# Nanobody mutants against a surface-adhesin protein E-like domain

The target was a surface-adhesin protein E-like domain-containing protein from Pseudomonadota.

Target sequence: MNKLITVILGLLLSSACYASGNWVKIMENEDAVLFLDKDSITQTQVEHVKRAELIFNNKKNAYSTVTVYEINCKSKQDHRVKISDYEKADAQGKLLGSQVINEPLEPADQRAVDLICH

Starting nanobody, numbered sequentially along its chain: QVQLVESGGGSVQAGGSLRLSCVASGDTSSIRTMGWFRQAPGKEREGVAALPIIFGSTYYADSVKGRFTVSLDNAKNTVYLQMNSLKPEDTALYYCAAPLSMNEFDIFLGRPNYWGQGTQVTVSA

Computed backbone of the complex, before any changes:
């Protein structure tokens, strides 16, 4: 039952198709805030590996960055695979640049493991 | 690929100053932020300062605010860290860092895309 019934019921209640309302705050300071987009979490073709998007919003200049992470839920390691900078908060405005990256796995943040891997 | 080479580390007494330099070379057009992190023996990496290039604003760890200044000479692909009023707890290996995004948390959480070999700063009481 993986609590999908609760998620399914929530989706049924929100049938107005709100695509951007399921972000969880991971970290915040006076200058910026980092969210996990819970609706971005998907299982990849590789066993134990999930993909998720994190959204960084800068408060002072109102730019944002979307980072695509892949996390191995068995080893509890992740790495970034894509980074995109946007002119405005919440991934809005002009895309200022985008980079596909290849970096080694590192220990994942425990909060992200708990939210993405269950 | 991007290469980062730090210089300017050394030993000083508490209250002294040092200026670190970092020259970036290679595919520098992909860099979105430059900055610094440090690591003392047996400690986790700690972000020190970040400068998202497009906006030019600067961000600092609370432990260094008012004492350290990060700056960029874009023509020379060089970032600097001016360190004033140094304390023994500033002793660490200092790394220049170049994230591929404007997300300054990539510096402060110690996850930049590129970093150099580091330059040692030692502050004696």
């Amino acid at each position: 039952m993986n609590k999908l019934i609760t998620v399914i019921l929530g989706l049924l209640l929100s049938s107005a198709c709100y695509a951007s309302g399921n972000w969880v705050k991971i970290m915040e300071n006076e200058d910026a805030v980092l969210f996990l987009d819970k609706d971005s979490i998907t299982q990849t073709q590789v066993e134990h590996v999930k993909r998720a998007e994190l959204i960084f919003n800068n408060k002072k200049n109102a730019y944002s960055t979307v980072t695509v992470y892949e996390i191995n839920c068995k080893s509890k390691q992740d790495h970034r695979v894509k980074i995109s900078d946007y002119e405005k908060a919440d991934a809005q405005g002009k895309l200022l640049g985008s980079q596909v990256i290849n970096e080694p796995l590192e220990p994942a943040d425990q909060r992200a493991v708990d939210l993405i891997c269950h | 690929q991007v290469q980062l080479v730090e210089s300017g580390g050394g030993s000083v007494q508490a209250g002294g100053s040092l200026r670190l330099s970092c020259v970036a070379s290679g595919d520098t057009s992909s860099i979105r932020t430059m900055g610094w992190f440090r690591q003392a023996p047996g400690k986790e990496r700690e972000g020190v300062a970040a400068l998202p290039i497009i906006f030019g604003s600067t961000y600092y760890a609370d432990s260094v605010k008012g004492r350290f200044t990060v700056s960029l000479d874009n023509a020379k692909n060089t970032v600097y860290l001016q360190m004033n009023s140094l304390k023994p707890e500033d002793t660490a290996l200092y790394y220049c860092a170049a994230p591929l995004s404007m997300n300054e948390f990539d510096i402060f959480l110690g996850r930049p895309n590129y970093w150099g070999q580091g330059t040692q700063v030692t502050v004696s009481a």

Structures and outcomes alike were computed, so everything said here about binding is a prediction.

## 1. S57N, L100G, L109F

This mutant ranked far lower than its parent, the starting design. In the parent, CDR2 Ser57 hydrogen-bonded to target Asn61, while CDR3 Leu100 and Leu109 rested against target Gln99 and Met27. The mutant had no reliable docking position, so no single edit could be blamed.

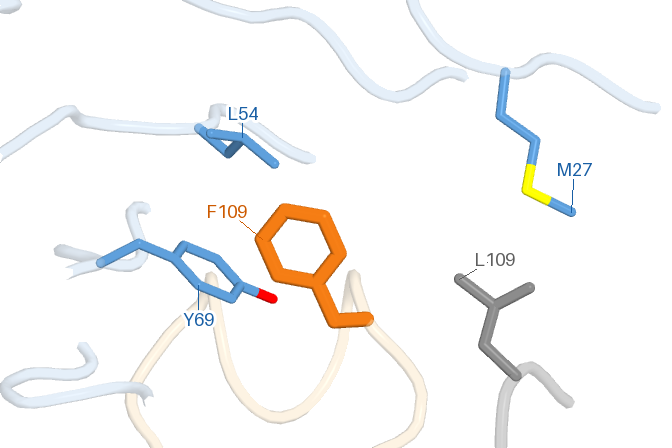
L109F overlaid on the parent's pose near target Met27, Leu54 and Tyr69, with the old side chain gray, the new one orange and target residues blue. Only one of the repeated predictions is pictured each time, with dashes for its possible hydrogen bonds; a bond that most other predictions lack is treated as absent in the text.

## 2. Y59R, F105V

Together, Y59R and F105V also ranked far lower. CDR2 Tyr59 had touched target Asp31 and Lys60 and hydrogen-bonded to Asn58 and Asn61. CDR3 Phe105 had covered a largely nonpolar target patch of Met27, Asn29, Ala32, Leu34 and Phe56. With both rings gone, no dependable complex emerged.

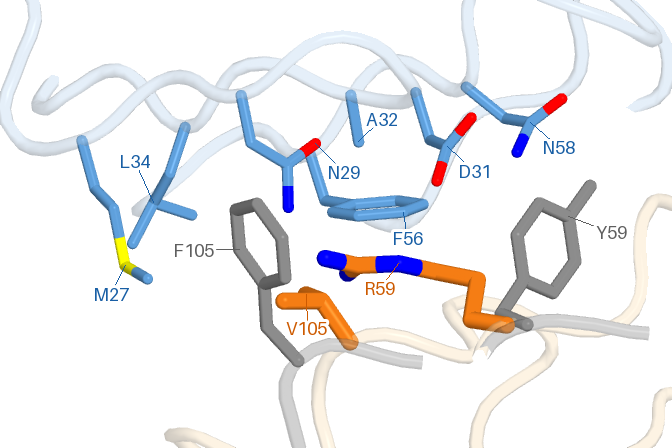
F105V and Y59R overlaid on the parent's pose near target Met27, Asp31, Phe56 and Asn58.

## 3. E104Y

E104Y ranked far higher and became the parent. CDR3 Glu104 had lain against target Phe56 and hydrogen-bonded to Asn58 and Tyr63. Tyrosine gave up those bonds but packed against both Phe56 and Ala32, and binder Thr58 gained a backbone hydrogen bond to target Lys60. An aromatic ring probably suited this nonpolar surface better than a carboxylate, especially near the target's acidic Asp31.

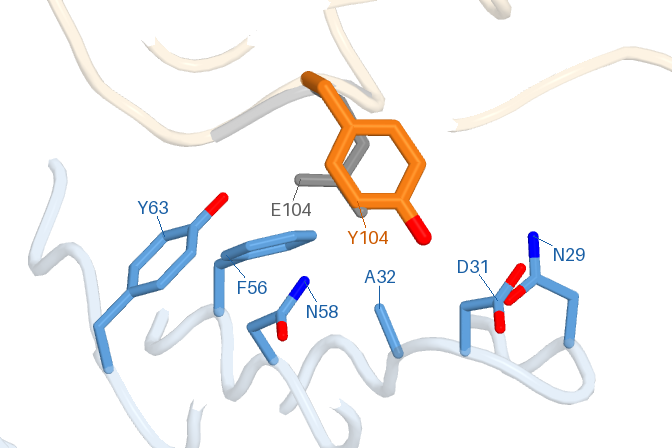
E104Y beside target Ala32, Phe56, Asn58 and Tyr63.

## 4. S101F

On its own, S101F ranked far lower. The small CDR3 serine had sat against target Ile83, and the mutant could not be placed with confidence. A rigid, wholly nonpolar ring may have fitted poorly at a site that also bordered target Thr65 and Asp85.

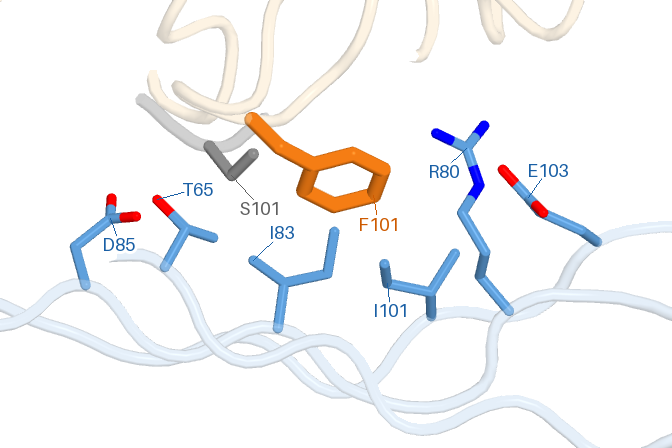
S101F near target Thr65, Ile83 and Asp85.

## 5. M102I

The ranking fell far below the parent's with M102I. CDR3 Met102 had packed against target Tyr63 and Asp85 and formed backbone hydrogen bonds with both. Isoleucine kept the packing and added target Phe56 and Ser64, but lost the bonds. CDR2 also lost hydrogen bonds to target Asn58, Lys60 and Asn61. Branching close to the backbone plausibly displaced the loop, at a cost that extra packing could not repay.

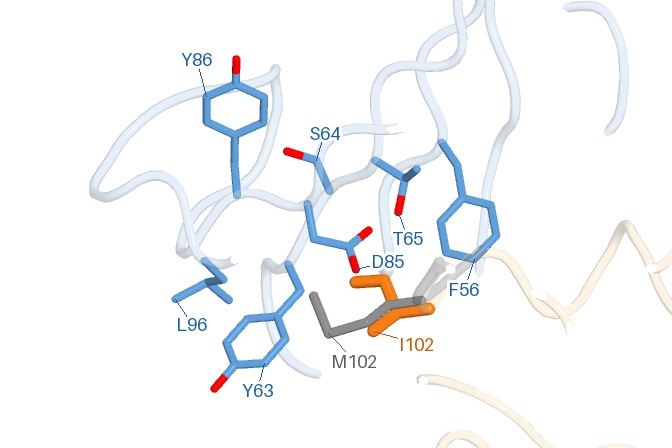
M102I among target Phe56, Tyr63, Ser64 and Asp85.

## 6. R32V, M102A, L109Y

These edits left the mutant ranked far lower. They removed CDR1 Arg32, which had formed a salt bridge with target Asp85, shortened binder Met102, and replaced the leucine against target Met27. No trustworthy pose remained to separate their effects.

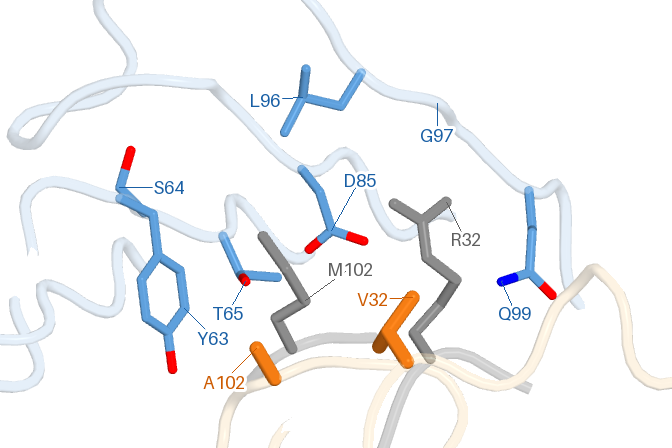
M102A and R32V near target Tyr63, Asp85 and Leu96.

## 7. Y104F, N113Q

Y104F with N113Q ranked far lower. Binder Tyr104 had packed against target Ala32 and Phe56, while CDR3 Asn113 only grazed target Arg80, Ile101 and Glu103. Losing a hydroxyl and lengthening an amide were modest changes, yet the placement became uncertain. The parent's contacts did not explain this.

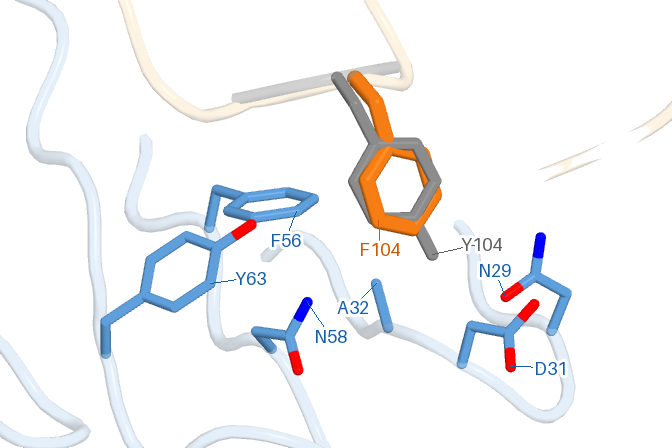
Y104F near target Ala32, Phe56, Asn58 and Tyr63.

## 8. S30N, P52V, N113H

This combination ranked higher and was carried forward. In CDR1, Asn30 hydrogen-bonded to and packed against target Gln99, where serine had made a backbone hydrogen bond. Binder His113 turned a glancing contact into packing and a hydrogen bond with target Glu103. Meanwhile, CDR2 Val52 largely lost proline's contact with target Tyr63, and binder Tyr59 lost its bond to target Asn61. The polar gains may have outweighed these losses, though no edit was isolated.

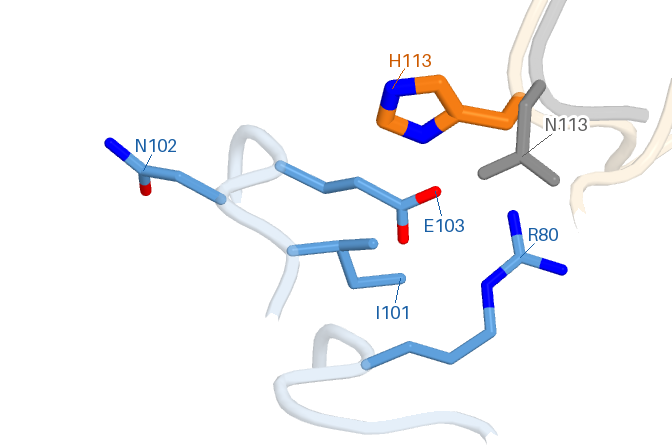
N113H beside target Arg80, Ile101 and Glu103.

## 9. S101H, Y104W

The mutant with S101H and Y104W ranked about level with the parent, which was retained. Binder His101 kept the contact with target Ile83, so a ring was not excluded there. Binder Trp104 kept target Ala32 and Phe56, reached Asp31 and hydrogen-bonded to Asn58. Possibly offsetting this, binder Asp62 approached the like-charged target Glu30, and binder Tyr59 lost its packing against target Lys60.

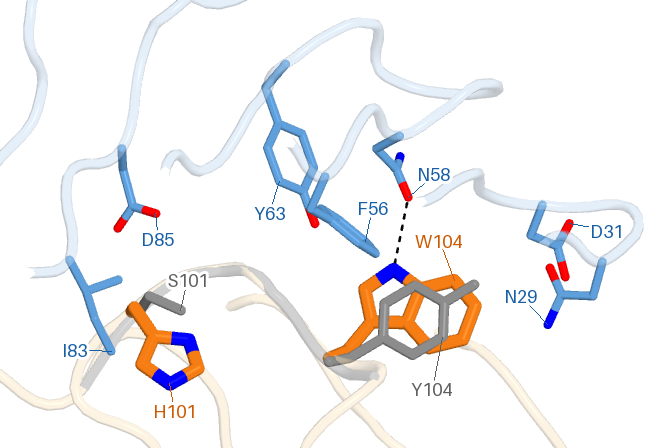
Y104W and S101H near target Asp31, Phe56, Asn58 and Ile83.

## 10. R32M, P112I

A lower ranking followed R32M and P112I. Uncharged binder Met32 could not keep arginine's salt bridge and only brushed target Asp85. CDR3 Ile112 lost proline's faint contact with target Arg80, and binder His113 stopped packing against target Glu103. Either the missing charge or a loosened loop could have been responsible.

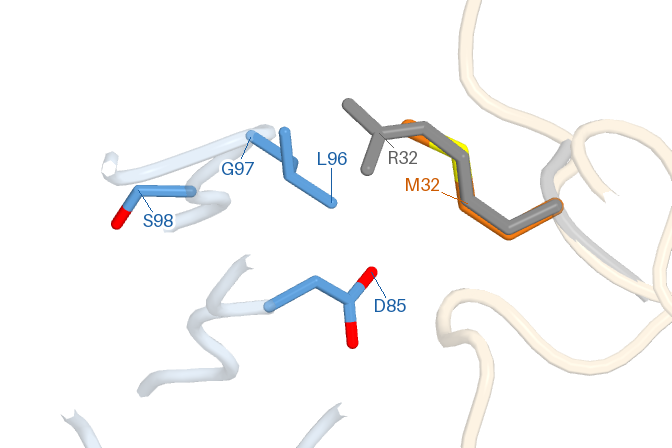
R32M near target Asp85, Leu96 and Gly97.

## 11. Y59F, Y104H, R111K

This mutant ranked lower too. Binder Phe59 still touched target Asp31 but lost Lys60 and, lacking a hydroxyl, the bond to Asn58. Binder His104 kept target Phe56 but lost Ala32. CDR3 Arg111 had formed salt bridges with target Asp78 and Glu106, whereas lysine bridged only to Glu106. Binder Met102 and Asn103 also lost backbone bonds to target Tyr63 and Thr65, so the cost may have been shared.

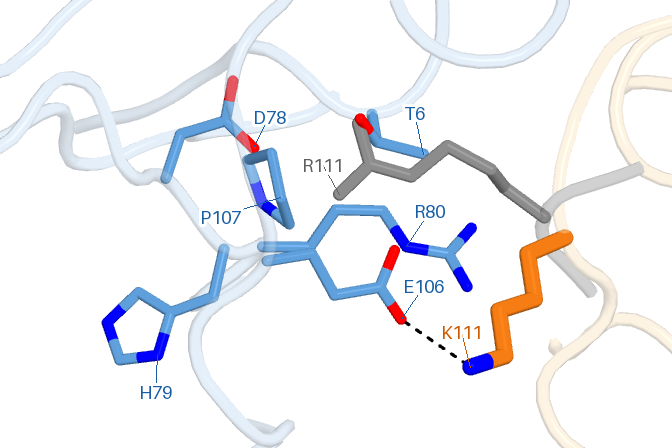
R111K among target Asp78, Arg80 and Glu106.

## 12. Y59R

Y59R alone ranked lower. Arginine formed salt bridges with target Glu30 and Asp31, replacing tyrosine's packing against Asp31 and Lys60 and its bond to Asn58. Binder Thr58 lost its backbone bond to target Lys60, and binder Ser101 left target Ile83. Matching the local charge apparently mattered less than the fit of the tyrosine.

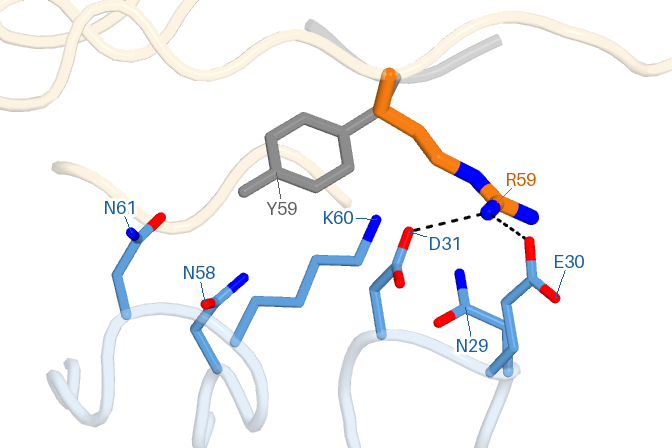
Y59R near target Glu30, Asp31, Asn58 and Lys60.

## 13. H113Y

H113Y left the ranking essentially unchanged and was not kept. Histidine's packing and hydrogen bond with target Glu103 gave way to packing against target Ile101 and a bond to the backbone of target Asn102. This site seemed to accept either polar ring.

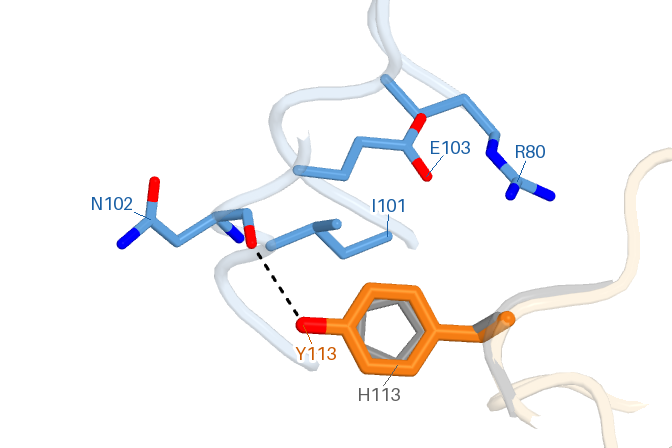
H113Y beside target Ile101, Asn102 and Glu103.

## 14. N30Q, S101W, L109F

With these edits the mutant ranked far lower. Binder Gln30 still touched target Gln99 but lost the hydrogen bond, and binder Phe109 kept the contact with target Met27. Binder Trp101 spread from target Ile83 across Asp85, Gly97, Ser98 and Gln99. Next to it, binder Met102 lost target Leu96, and binder Asn103 lost its backbone bond to target Thr65. Crowding by tryptophan would fit the S101F result, but was not isolated here.

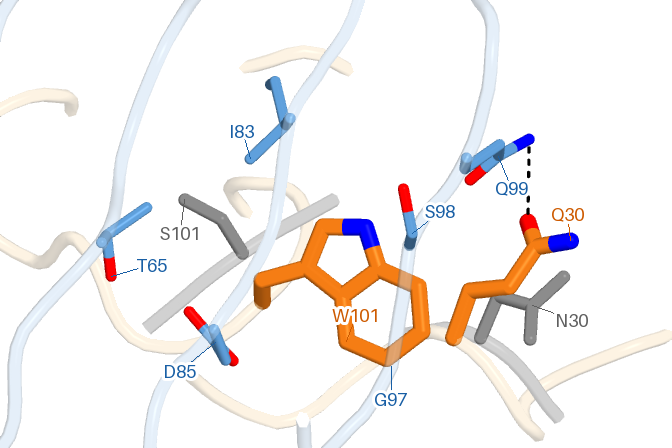
S101W and N30Q near target Ile83, Asp85 and Gln99.

## 15. F55Y, P99L

F55Y with P99L ranked higher, giving a new parent. CDR2 Tyr55 packed against target Asn61 and Tyr63 as phenylalanine had, and neither residue at CDR3 position 99 made a lasting target contact. Elsewhere, binder Tyr104 gained a hydrogen bond to target Asn58, and binder Pro112 a backbone bond to target Arg80. CDR2 lost contacts with target Lys60 and Asn61, and binder Arg111 neared the like-charged Arg80. The benefit may have been indirect, perhaps through a resettled CDR3.

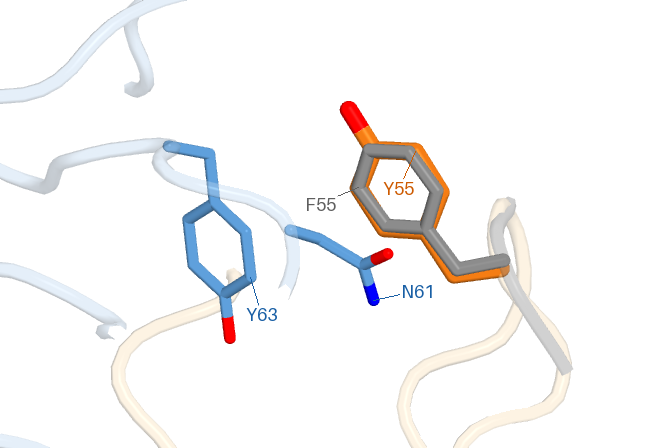
F55Y beside target Asn61 and Tyr63.

## 16. F105G

F105G ranked about the same, so the parent stayed. Glycine gave up the ring's packing against target Met27, Asn29, Ala32 and Leu34 and scarcely reached Phe56. Binder Tyr104 lost its bond to target Asn58, while binder Ser57 and Tyr59 regained contacts with target Asn61 and Lys60. The contacts did not fully explain why so large a loss was tolerated.

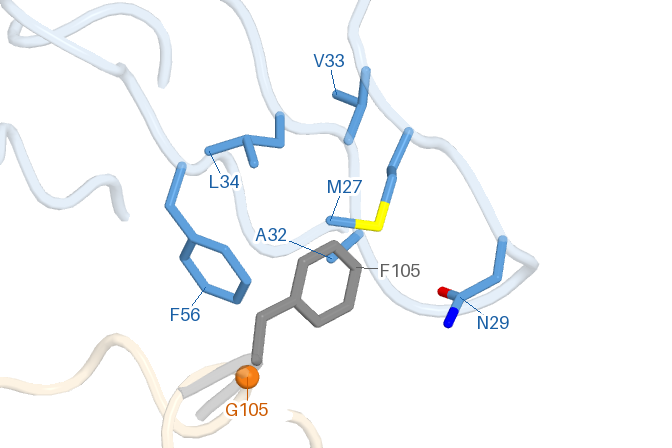
F105G near target Met27, Ala32, Leu34 and Phe56.

## The final design and what this target wants

The best design was mutant 15, carrying S30N, P52V, F55Y, P99L, E104Y and N113H. It ranked far higher than the start, with a confidently predicted interface.

Final sequence: QVQLVESGGGSVQAGGSLRLSCVASGDTSNIRTMGWFRQAPGKEREGVAALVIIYGSTYYADSVKGRFTVSLDNAKNTVYLQMNSLKPEDTALYYCAALLSMNYFDIFLGRPHYWGQGTQVTVSA

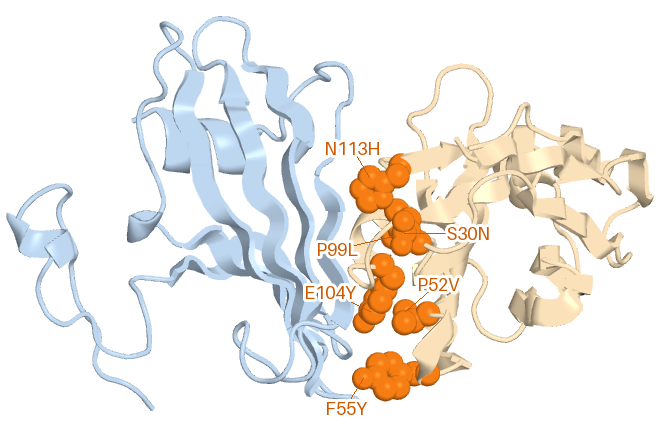
The final complex, with the target pale blue, the binder pale orange and side chains that differ from the start as orange spheres.

CDR3 carried most of the modelled interface. The predictions favored tyrosine at binder position 104, against target Phe56 and Asn58, with tryptophan a possible alternative. They also favored unbranched methionine at 102, with backbone bonds to target Tyr63 and Asp85, and a small serine at 101, against target Ile83. Binder Phe105 covered a broad nonpolar patch but appeared dispensable in the last parent.

Around this core, the predictions favored tyrosine at binder position 59 and, less certainly, tyrosine at 55, asparagine at 30 and a polar ring at 113. Binder Arg111 paired with target Asp78 and Glu106. The salt bridges from binder Arg45, Lys65 and Asp106 to target Glu106, Glu30 and Arg80, respectively, persisted but went untested.

The predictions argued against glutamate at binder position 104, phenylalanine at 101, isoleucine at 102 and arginine at 59. Replacing binder Arg32 or Leu109 also fared poorly, though only alongside other edits. Added packing or salt bridges were not favored when existing backbone hydrogen bonds were lost with them.